# A nanobody against a four helix bundle protein

The starting design is a 121-residue nanobody that sits along one helix of a four helix bundle protein from Oceanospirillales and reaches both ends of that protein's chain.

Target sequence: MRHEQMEVWQRGKRLSVDVYRELHSLRDFGFKDQITRSALSIPSNIAEGFERYTEREKFRFVSIAKGSCGEFATQALIGMEIGYIAEQKGTQWRNEAIQLSRMLGALLNALASGQVKHKS

Starting nanobody: DVQLQESGGGSVQAGGSLTLSCTASGLDVGLYLMGWYRQAPGKERELIATIFLTFLTKYKDSVQGRFIITRDNTGDNTKSTVTLQMNRLKPEDTAVYYCNTKNLETKEETWGQGTRVTVSS

A model of the two together, with the target as the first chain:
Amino acid sequence: MRHEQMEVWQRGKRLSVDVYRELHSLRDFGFKDQITRSALSIPSNIAEGFERYTEREKFRFVSIAKGSCGEFATQALIGMEIGYIAEQKGTQWRNEAIQLSRMLGALLNALASGQVKHKS
Amino acid sequence: DVQLQESGGGSVQAGGSLTLSCTASGLDVGLYLMGWYRQAPGKERELIATIFLTFLTKYKDSVQGRFIITRDNTGDNTKSTVTLQMNRLKPEDTAVYYCNTKNLETKEETWGQGTRVTVSS
């Protein structure tokens, strides 16, 4: 599928896998469920956006993915502060989510902007 | 700071082909739109084609189907090479062609020094 060639999707997928593996033994199931859902939402919404036909729908799903980056980054920060997430790992995750958010922001600008659209 | 190296260009007879290349370094490839502009003598600079990532392309109508923009990212996503394959060239394609990068987060642009393309009838 075309989205599988996108770096932002590949990194979002890798982040999600790492979160699931790292938190496998965490016993606070409420926190675990929330943060894994937020991480998974990033690549899932990118994939869904690029299965849509209209630029407006692509924009909508990419916007949701970007919002999930913010949600996940907040949860990673909280997880580090309460001792659920190792500080080195949590810092890596938060930094990755910030970079994914920046890349998704650029993608939203490209989808909405006349900068990538031809003018006759 | 983004650094651009342009190559290609030259002279060709109408109906011929040329390839332009532009390598950008010092960038985060996921944030930068890249493209080509051209300026013929006495005319305003005009956008020819853009590419974001490796697939999100747009073309000026008059070059659609004749020009192909492609982008390849290397160097741990710190370098990007954009290629403009120009086919079925016409005398009206004669211009100086400029590589351009635009940071879609900050809106800052970087321009190449220009590459002359001449198409003889």

Numbering is sequential along each chain and follows no antibody scheme. Every structure here is computed, and every effect comes from comparing predictions, with nothing measured.

On the target helix, the binder's Leu31 (CDR1) rests against Arg102, which forms a salt bridge with binder Glu105 (CDR3). Binder Phe52 (CDR2) covers target Ala106, Leu107 and Ala110, with Leu56 (CDR2) and Leu104 (CDR3) alongside. Binder Phe55 meets target Arg2, Met6 and Phe50, while binder Lys58 and Lys60 touch the target's tail. All mutations are in the binder, and each variant is compared with the baseline, the best design so far.

## The helix around target Arg102

With p.Leu31Phe + p.Phe52Asp, predicted binding is much weaker. No reliable pose emerges, so the new contacts are unknown. Aspartate at 52 would put a charge where a ring covered nonpolar target residues, a plausible cost.

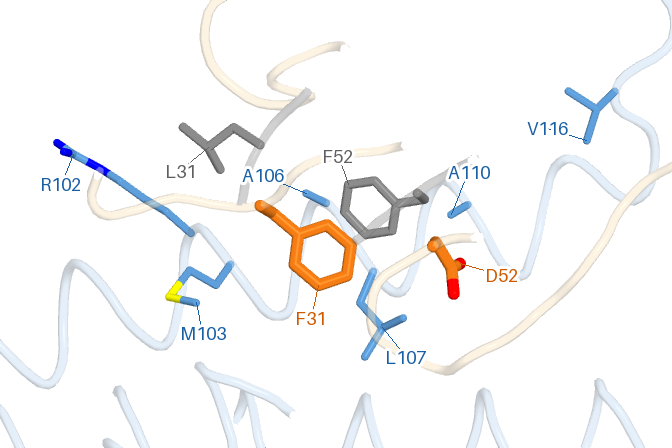
Close-up of p.Leu31Phe + p.Phe52Asp near target Arg102, Ala106 and Leu107, with old side chains gray, new ones orange and target residues blue. The close-ups each come from a single predicted structure, whose polar contacts are dashed; only those that persist from model to model count as bonds in the text.

The variant p.Leu31Phe + p.Leu104Val is predicted to destabilize the complex greatly, again leaving the pose uncertain. Leu104 lies on target Ala106 and Ala110 and makes a backbone hydrogen bond to Asn109. The shorter valine may not span that surface, though either mutation could be responsible.

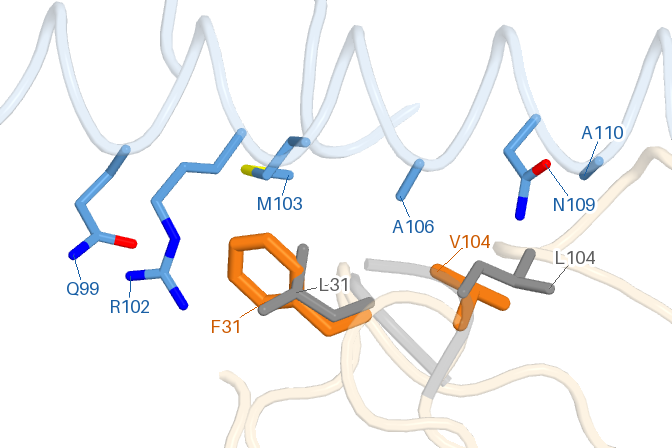
Close-up of p.Leu31Phe + p.Leu104Val near target Arg102, Ala106 and Asn109.

For p.Leu31Tyr + p.Leu56Tyr, the predicted effect is strongly negative. The leucines touching target Arg102 and Ala110 become bulky rings with polar tips, but without a dependable pose the cause stays open.

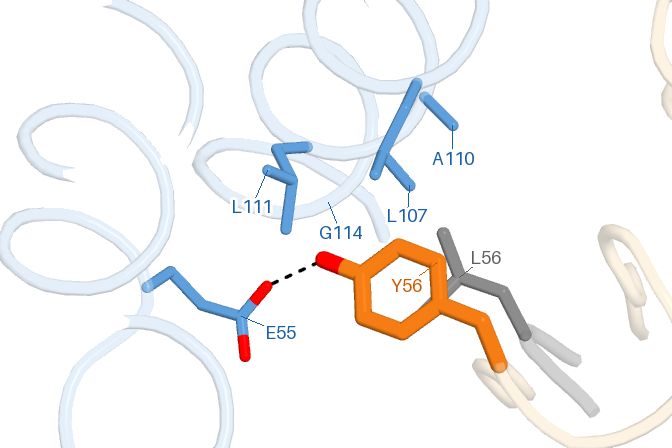
Close-up of p.Leu56Tyr near target Leu107, Ala110 and Leu111.

The variant p.Leu31Phe + p.Glu108Lys is expected to be a stronger binder and becomes the baseline. Phe31 keeps the contact with target Arg102 and extends to Met103 and Ala106, although binder Leu56 leaves Ala110. Position 108 has no lasting target contact with either charge. The ring's wider coverage is a plausible explanation, but neither mutation is isolated. The result also casts suspicion on Phe31's earlier partners, Asp52 and Val104.

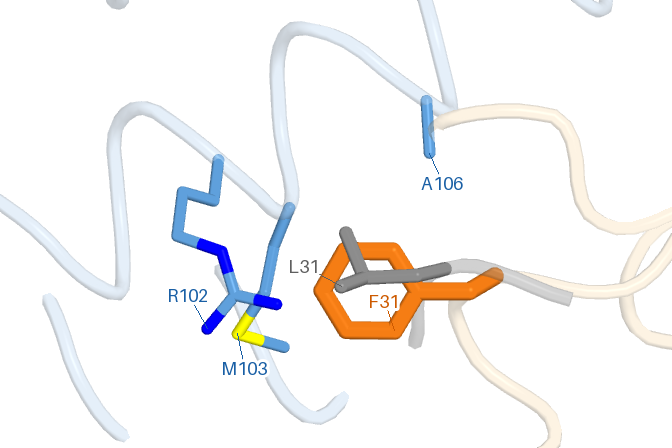
Close-up of p.Leu31Phe with target Arg102, Met103 and Ala106.

Predicted binding is far weaker with p.Phe31Glu + p.Phe52Tyr, and no trustworthy pose results. Glutamate might seem to suit target Arg102, but it gives up the ring that also covered Met103 and Ala106. Tyr52 meanwhile adds a hydroxyl at a nonpolar patch.

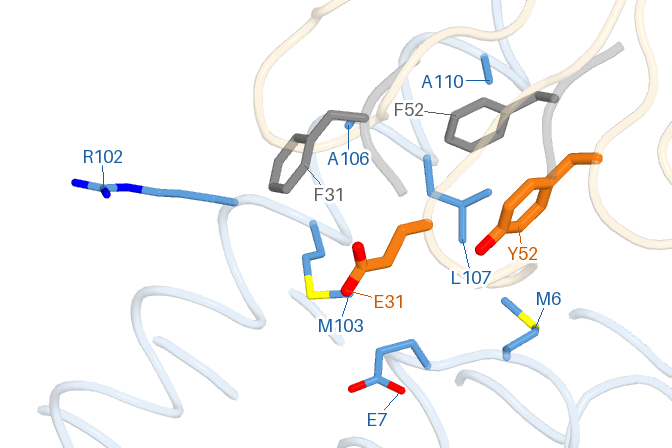
Close-up of p.Phe31Glu + p.Phe52Tyr near target Arg102, Met103, Ala106 and Leu107.

## The patch around target Met6 and Glu7

The pair p.Leu53Phe + p.Phe55Thr is predicted to destabilize the complex. Where Leu53 grazed target Met6 and Leu107, Phe53 settles against them and against Glu7 and Val8. Thr55, however, meets only Gln5, giving up Arg2, Met6 and Phe50, and binder Phe31 slips off Ala106. Gains elsewhere apparently do not repay these losses.

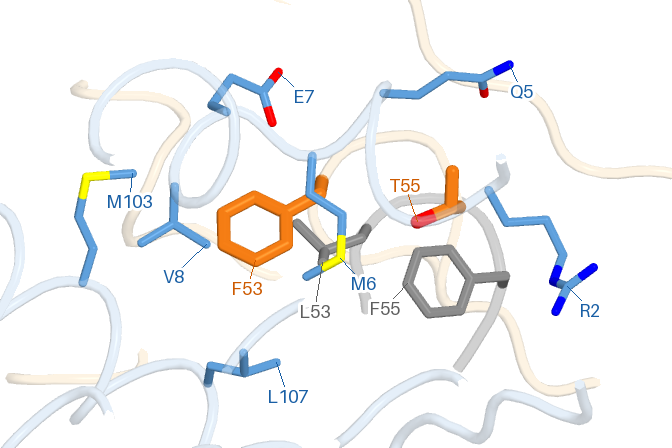
Close-up of p.Leu53Phe + p.Phe55Thr near target Arg2, Gln5, Met6 and Glu7.

With p.Gly30His + p.Tyr59Leu, the predicted effect is positive, and both mutations enter the baseline. Gly30 only brushed target Ala106, whereas His30 hydrogen bonds to Glu7 and lies against it and Met103. A close approach between the like charges of binder Asp28 and target Glu7 also disappears. Position 59 has no steady contact before or after, so histidine is the likelier contributor.

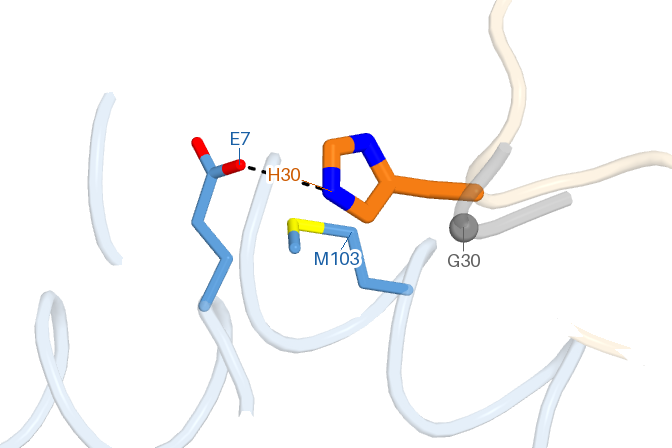
Close-up of p.Gly30His with target Glu7 and Met103.

The variant p.Phe52Tyr + p.Leu56Asp is expected to be a much weaker binder, and it cannot be placed with confidence. Both mutations bring polar groups toward target Leu107, which Phe52 covered and Leu56 skimmed. Shielding such groups from water without a partner is generally costly.

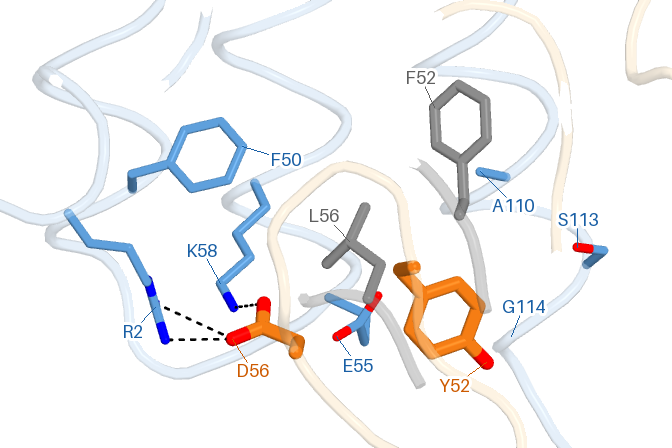
Close-up of p.Phe52Tyr + p.Leu56Asp near target Phe50, Glu55 and Ala110.

Predicted binding is weaker for p.Leu53Phe + p.Thr54Val. Position 53 trades a faint contact with target Met6 for one with Gln5, and position 54 stays clear of the target. These contacts do not explain the decline.

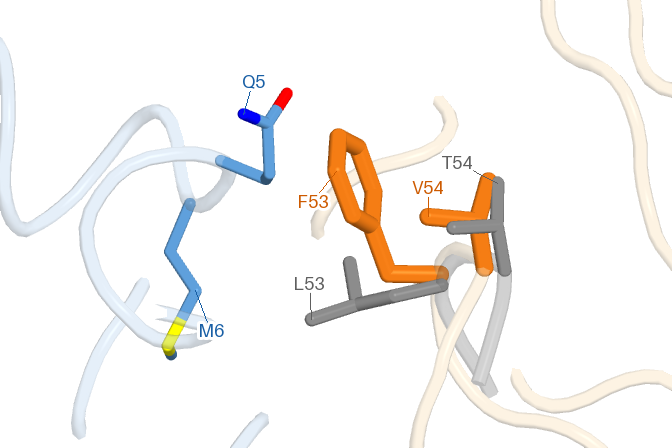
Close-up of p.Leu53Phe + p.Thr54Val near target Gln5 and Met6.

## CDR3 and CDR2 from target Asn109 to Val116

The combination p.Phe55Thr + p.Leu104Thr is predicted to destabilize the complex severely. Thr55 loses target Met6 and hardly reaches Arg2 and Phe50. Thr104 retains Ala106 and the backbone hydrogen bond to Asn109, but no longer packs against Asn109 or Ala110. The pose shifts, perhaps because both nonpolar anchors shrink.

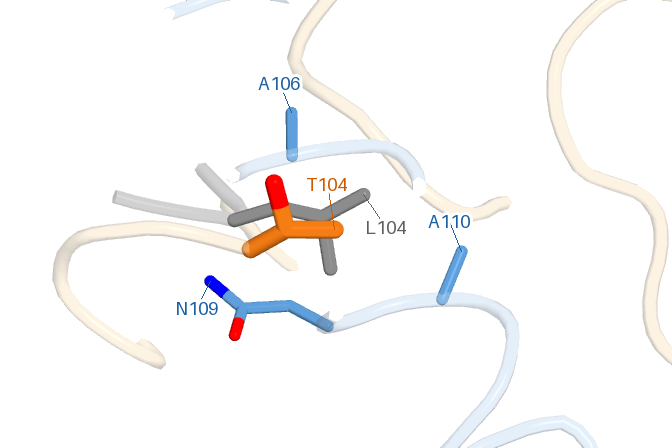
Close-up of p.Leu104Thr with target Ala106, Asn109 and Ala110.

For p.Thr50Tyr + p.Leu104Thr, the predicted effect is negative. Binder Thr50 barely reached target Val116, while Tyr50 hydrogen bonds to the backbone of Gly114. Thr104 sheds the same packing as before, the pose moves, and binder Phe55 and Lys58 leave target Arg2 and Val116, respectively. The new bond seems insufficient to compensate.

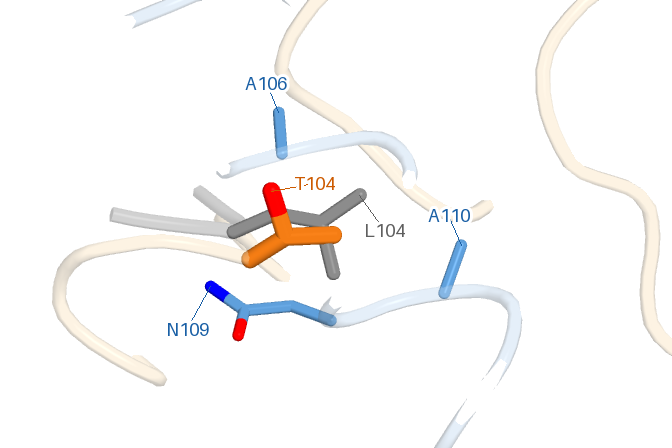
Close-up of p.Leu104Thr beside target Ala106, Asn109 and Ala110.

With p.Lys58Ser + p.Leu104Pro, predicted binding is far weaker, and the pose is unresolved. Serine is probably too short to replace lysine against target Gly114 and Val116. Proline lacks a backbone NH and restricts the loop, which could disturb the hydrogen bond to target Asn109.

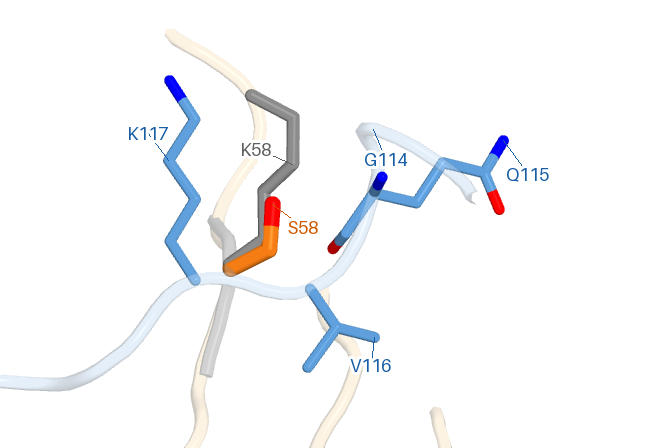
Close-up of p.Lys58Ser, laid onto the baseline's pose, near target Gly114, Gln115 and Val116.

## CDR1 at target Glu7 and CDR2 at the tail

The variant p.Asp28Asn + p.His30Gly is expected to be a weaker binder. Position 28 has no persistent contact in either form. Gly30 loses the hydrogen bond to target Glu7 and merely grazes Met103 and Ala106. This supports a role for His30, here with Leu59 held constant.

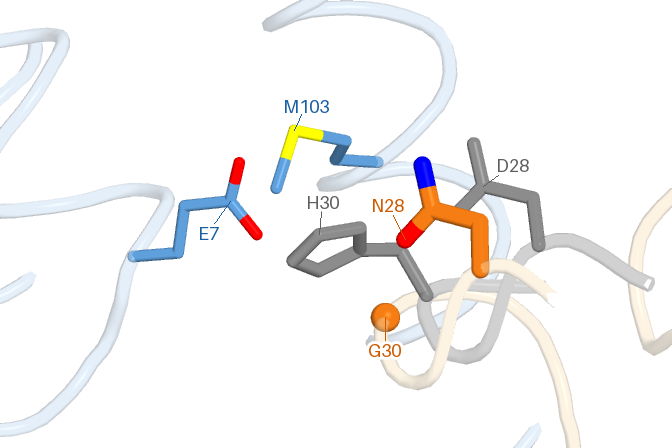
Close-up of p.Asp28Asn + p.His30Gly with target Glu7 and Met103.

The pair p.Thr54Asp + p.Leu56Phe is predicted to stabilize the complex and is carried forward. Leu56 scarcely touched target Leu107, but Phe56 nestles among Phe50, Leu107, Leu111, Val116, Lys117 and His118. Position 54, previously out of contact, gains a backbone hydrogen bond to target Lys119, and binder Leu33 and Thr50 now meet Gln115. The ring may hold the tail against the bundle, though the two mutations' shares are unknown.

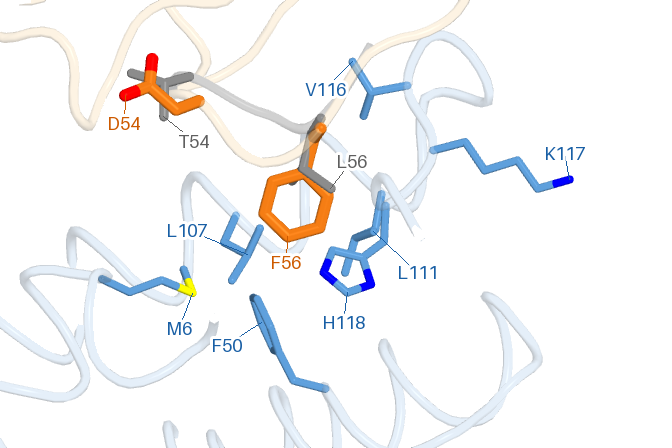
Close-up of p.Thr54Asp + p.Leu56Phe with target Phe50, Leu107, Leu111 and Val116.

With p.His30Leu + p.Phe56Leu, the predicted effect is strongly negative. Leu30 still lies on target Glu7 and Met103 but cannot make histidine's hydrogen bond. Leu56 keeps only target Val116 and His118, and binder Asp54 loses its bond to Lys119. Both losses probably matter, and aspartate alone does not appear to secure the tail.

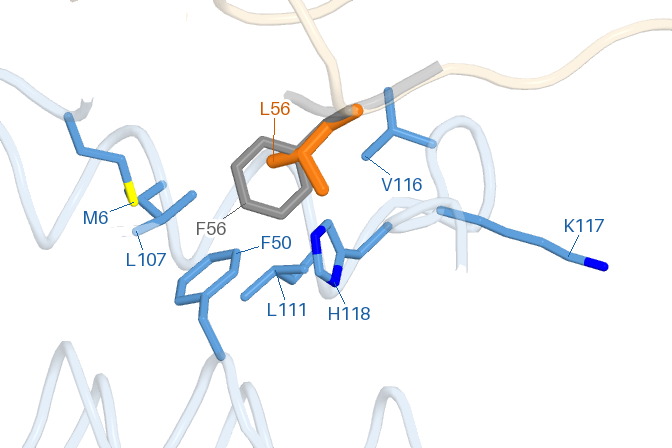
Close-up of p.Phe56Leu near target Phe50, Leu107, Val116 and His118.

## The whole interface

The best design carries p.Gly30His + p.Leu31Phe + p.Thr54Asp + p.Leu56Phe + p.Tyr59Leu + p.Glu108Lys. Its predicted binding is much stronger than the starting design's, and its interface is modelled with confidence.

Final nanobody: DVQLQESGGGSVQAGGSLTLSCTASGLDVHFYLMGWYRQAPGKERELIATIFLDFFTKLKDSVQGRFIITRDNTGDNTKSTVTLQMNRLKPEDTAVYYCNTKNLETKKETWGQGTRVTVSS

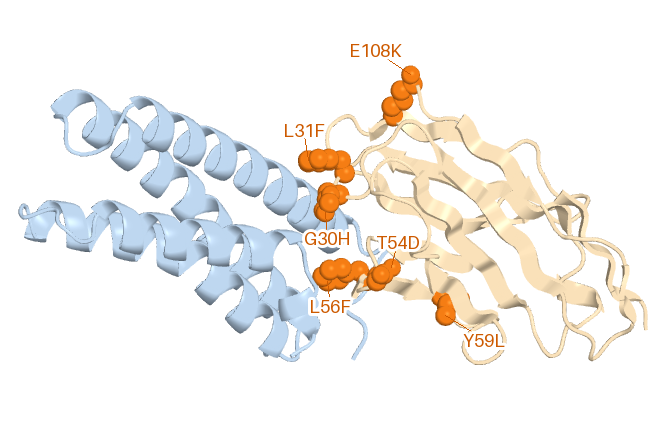
The final complex, with the target pale blue, the binder pale orange and side chains that differ from the start as orange spheres.

The predictions favor nonpolar coverage of the target helix from Arg102 to Leu111, with phenylalanines at binder positions 31, 52 and 56 and leucine at 104. Binder Phe55 adds a ring beside target Met6. Polar contacts border this core: binder His30 and Asn77 bond to target Glu7, Glu105 pairs with Arg102, and Thr50, Asp54, Phe55, Thr57 and Lys58 hydrogen bond along the tail, all through backbone on at least one side. Binder Leu59 and Lys108 have no demonstrated role.

Because mutations come in pairs, individual preferences remain inferences. The predictions argue against charged or hydroxyl-bearing residues at binder positions 31, 52 and 56, against enlarging Leu53, against shortening Phe55, Lys58 or Leu104, and against giving up the hydrogen bond from position 30 to target Glu7.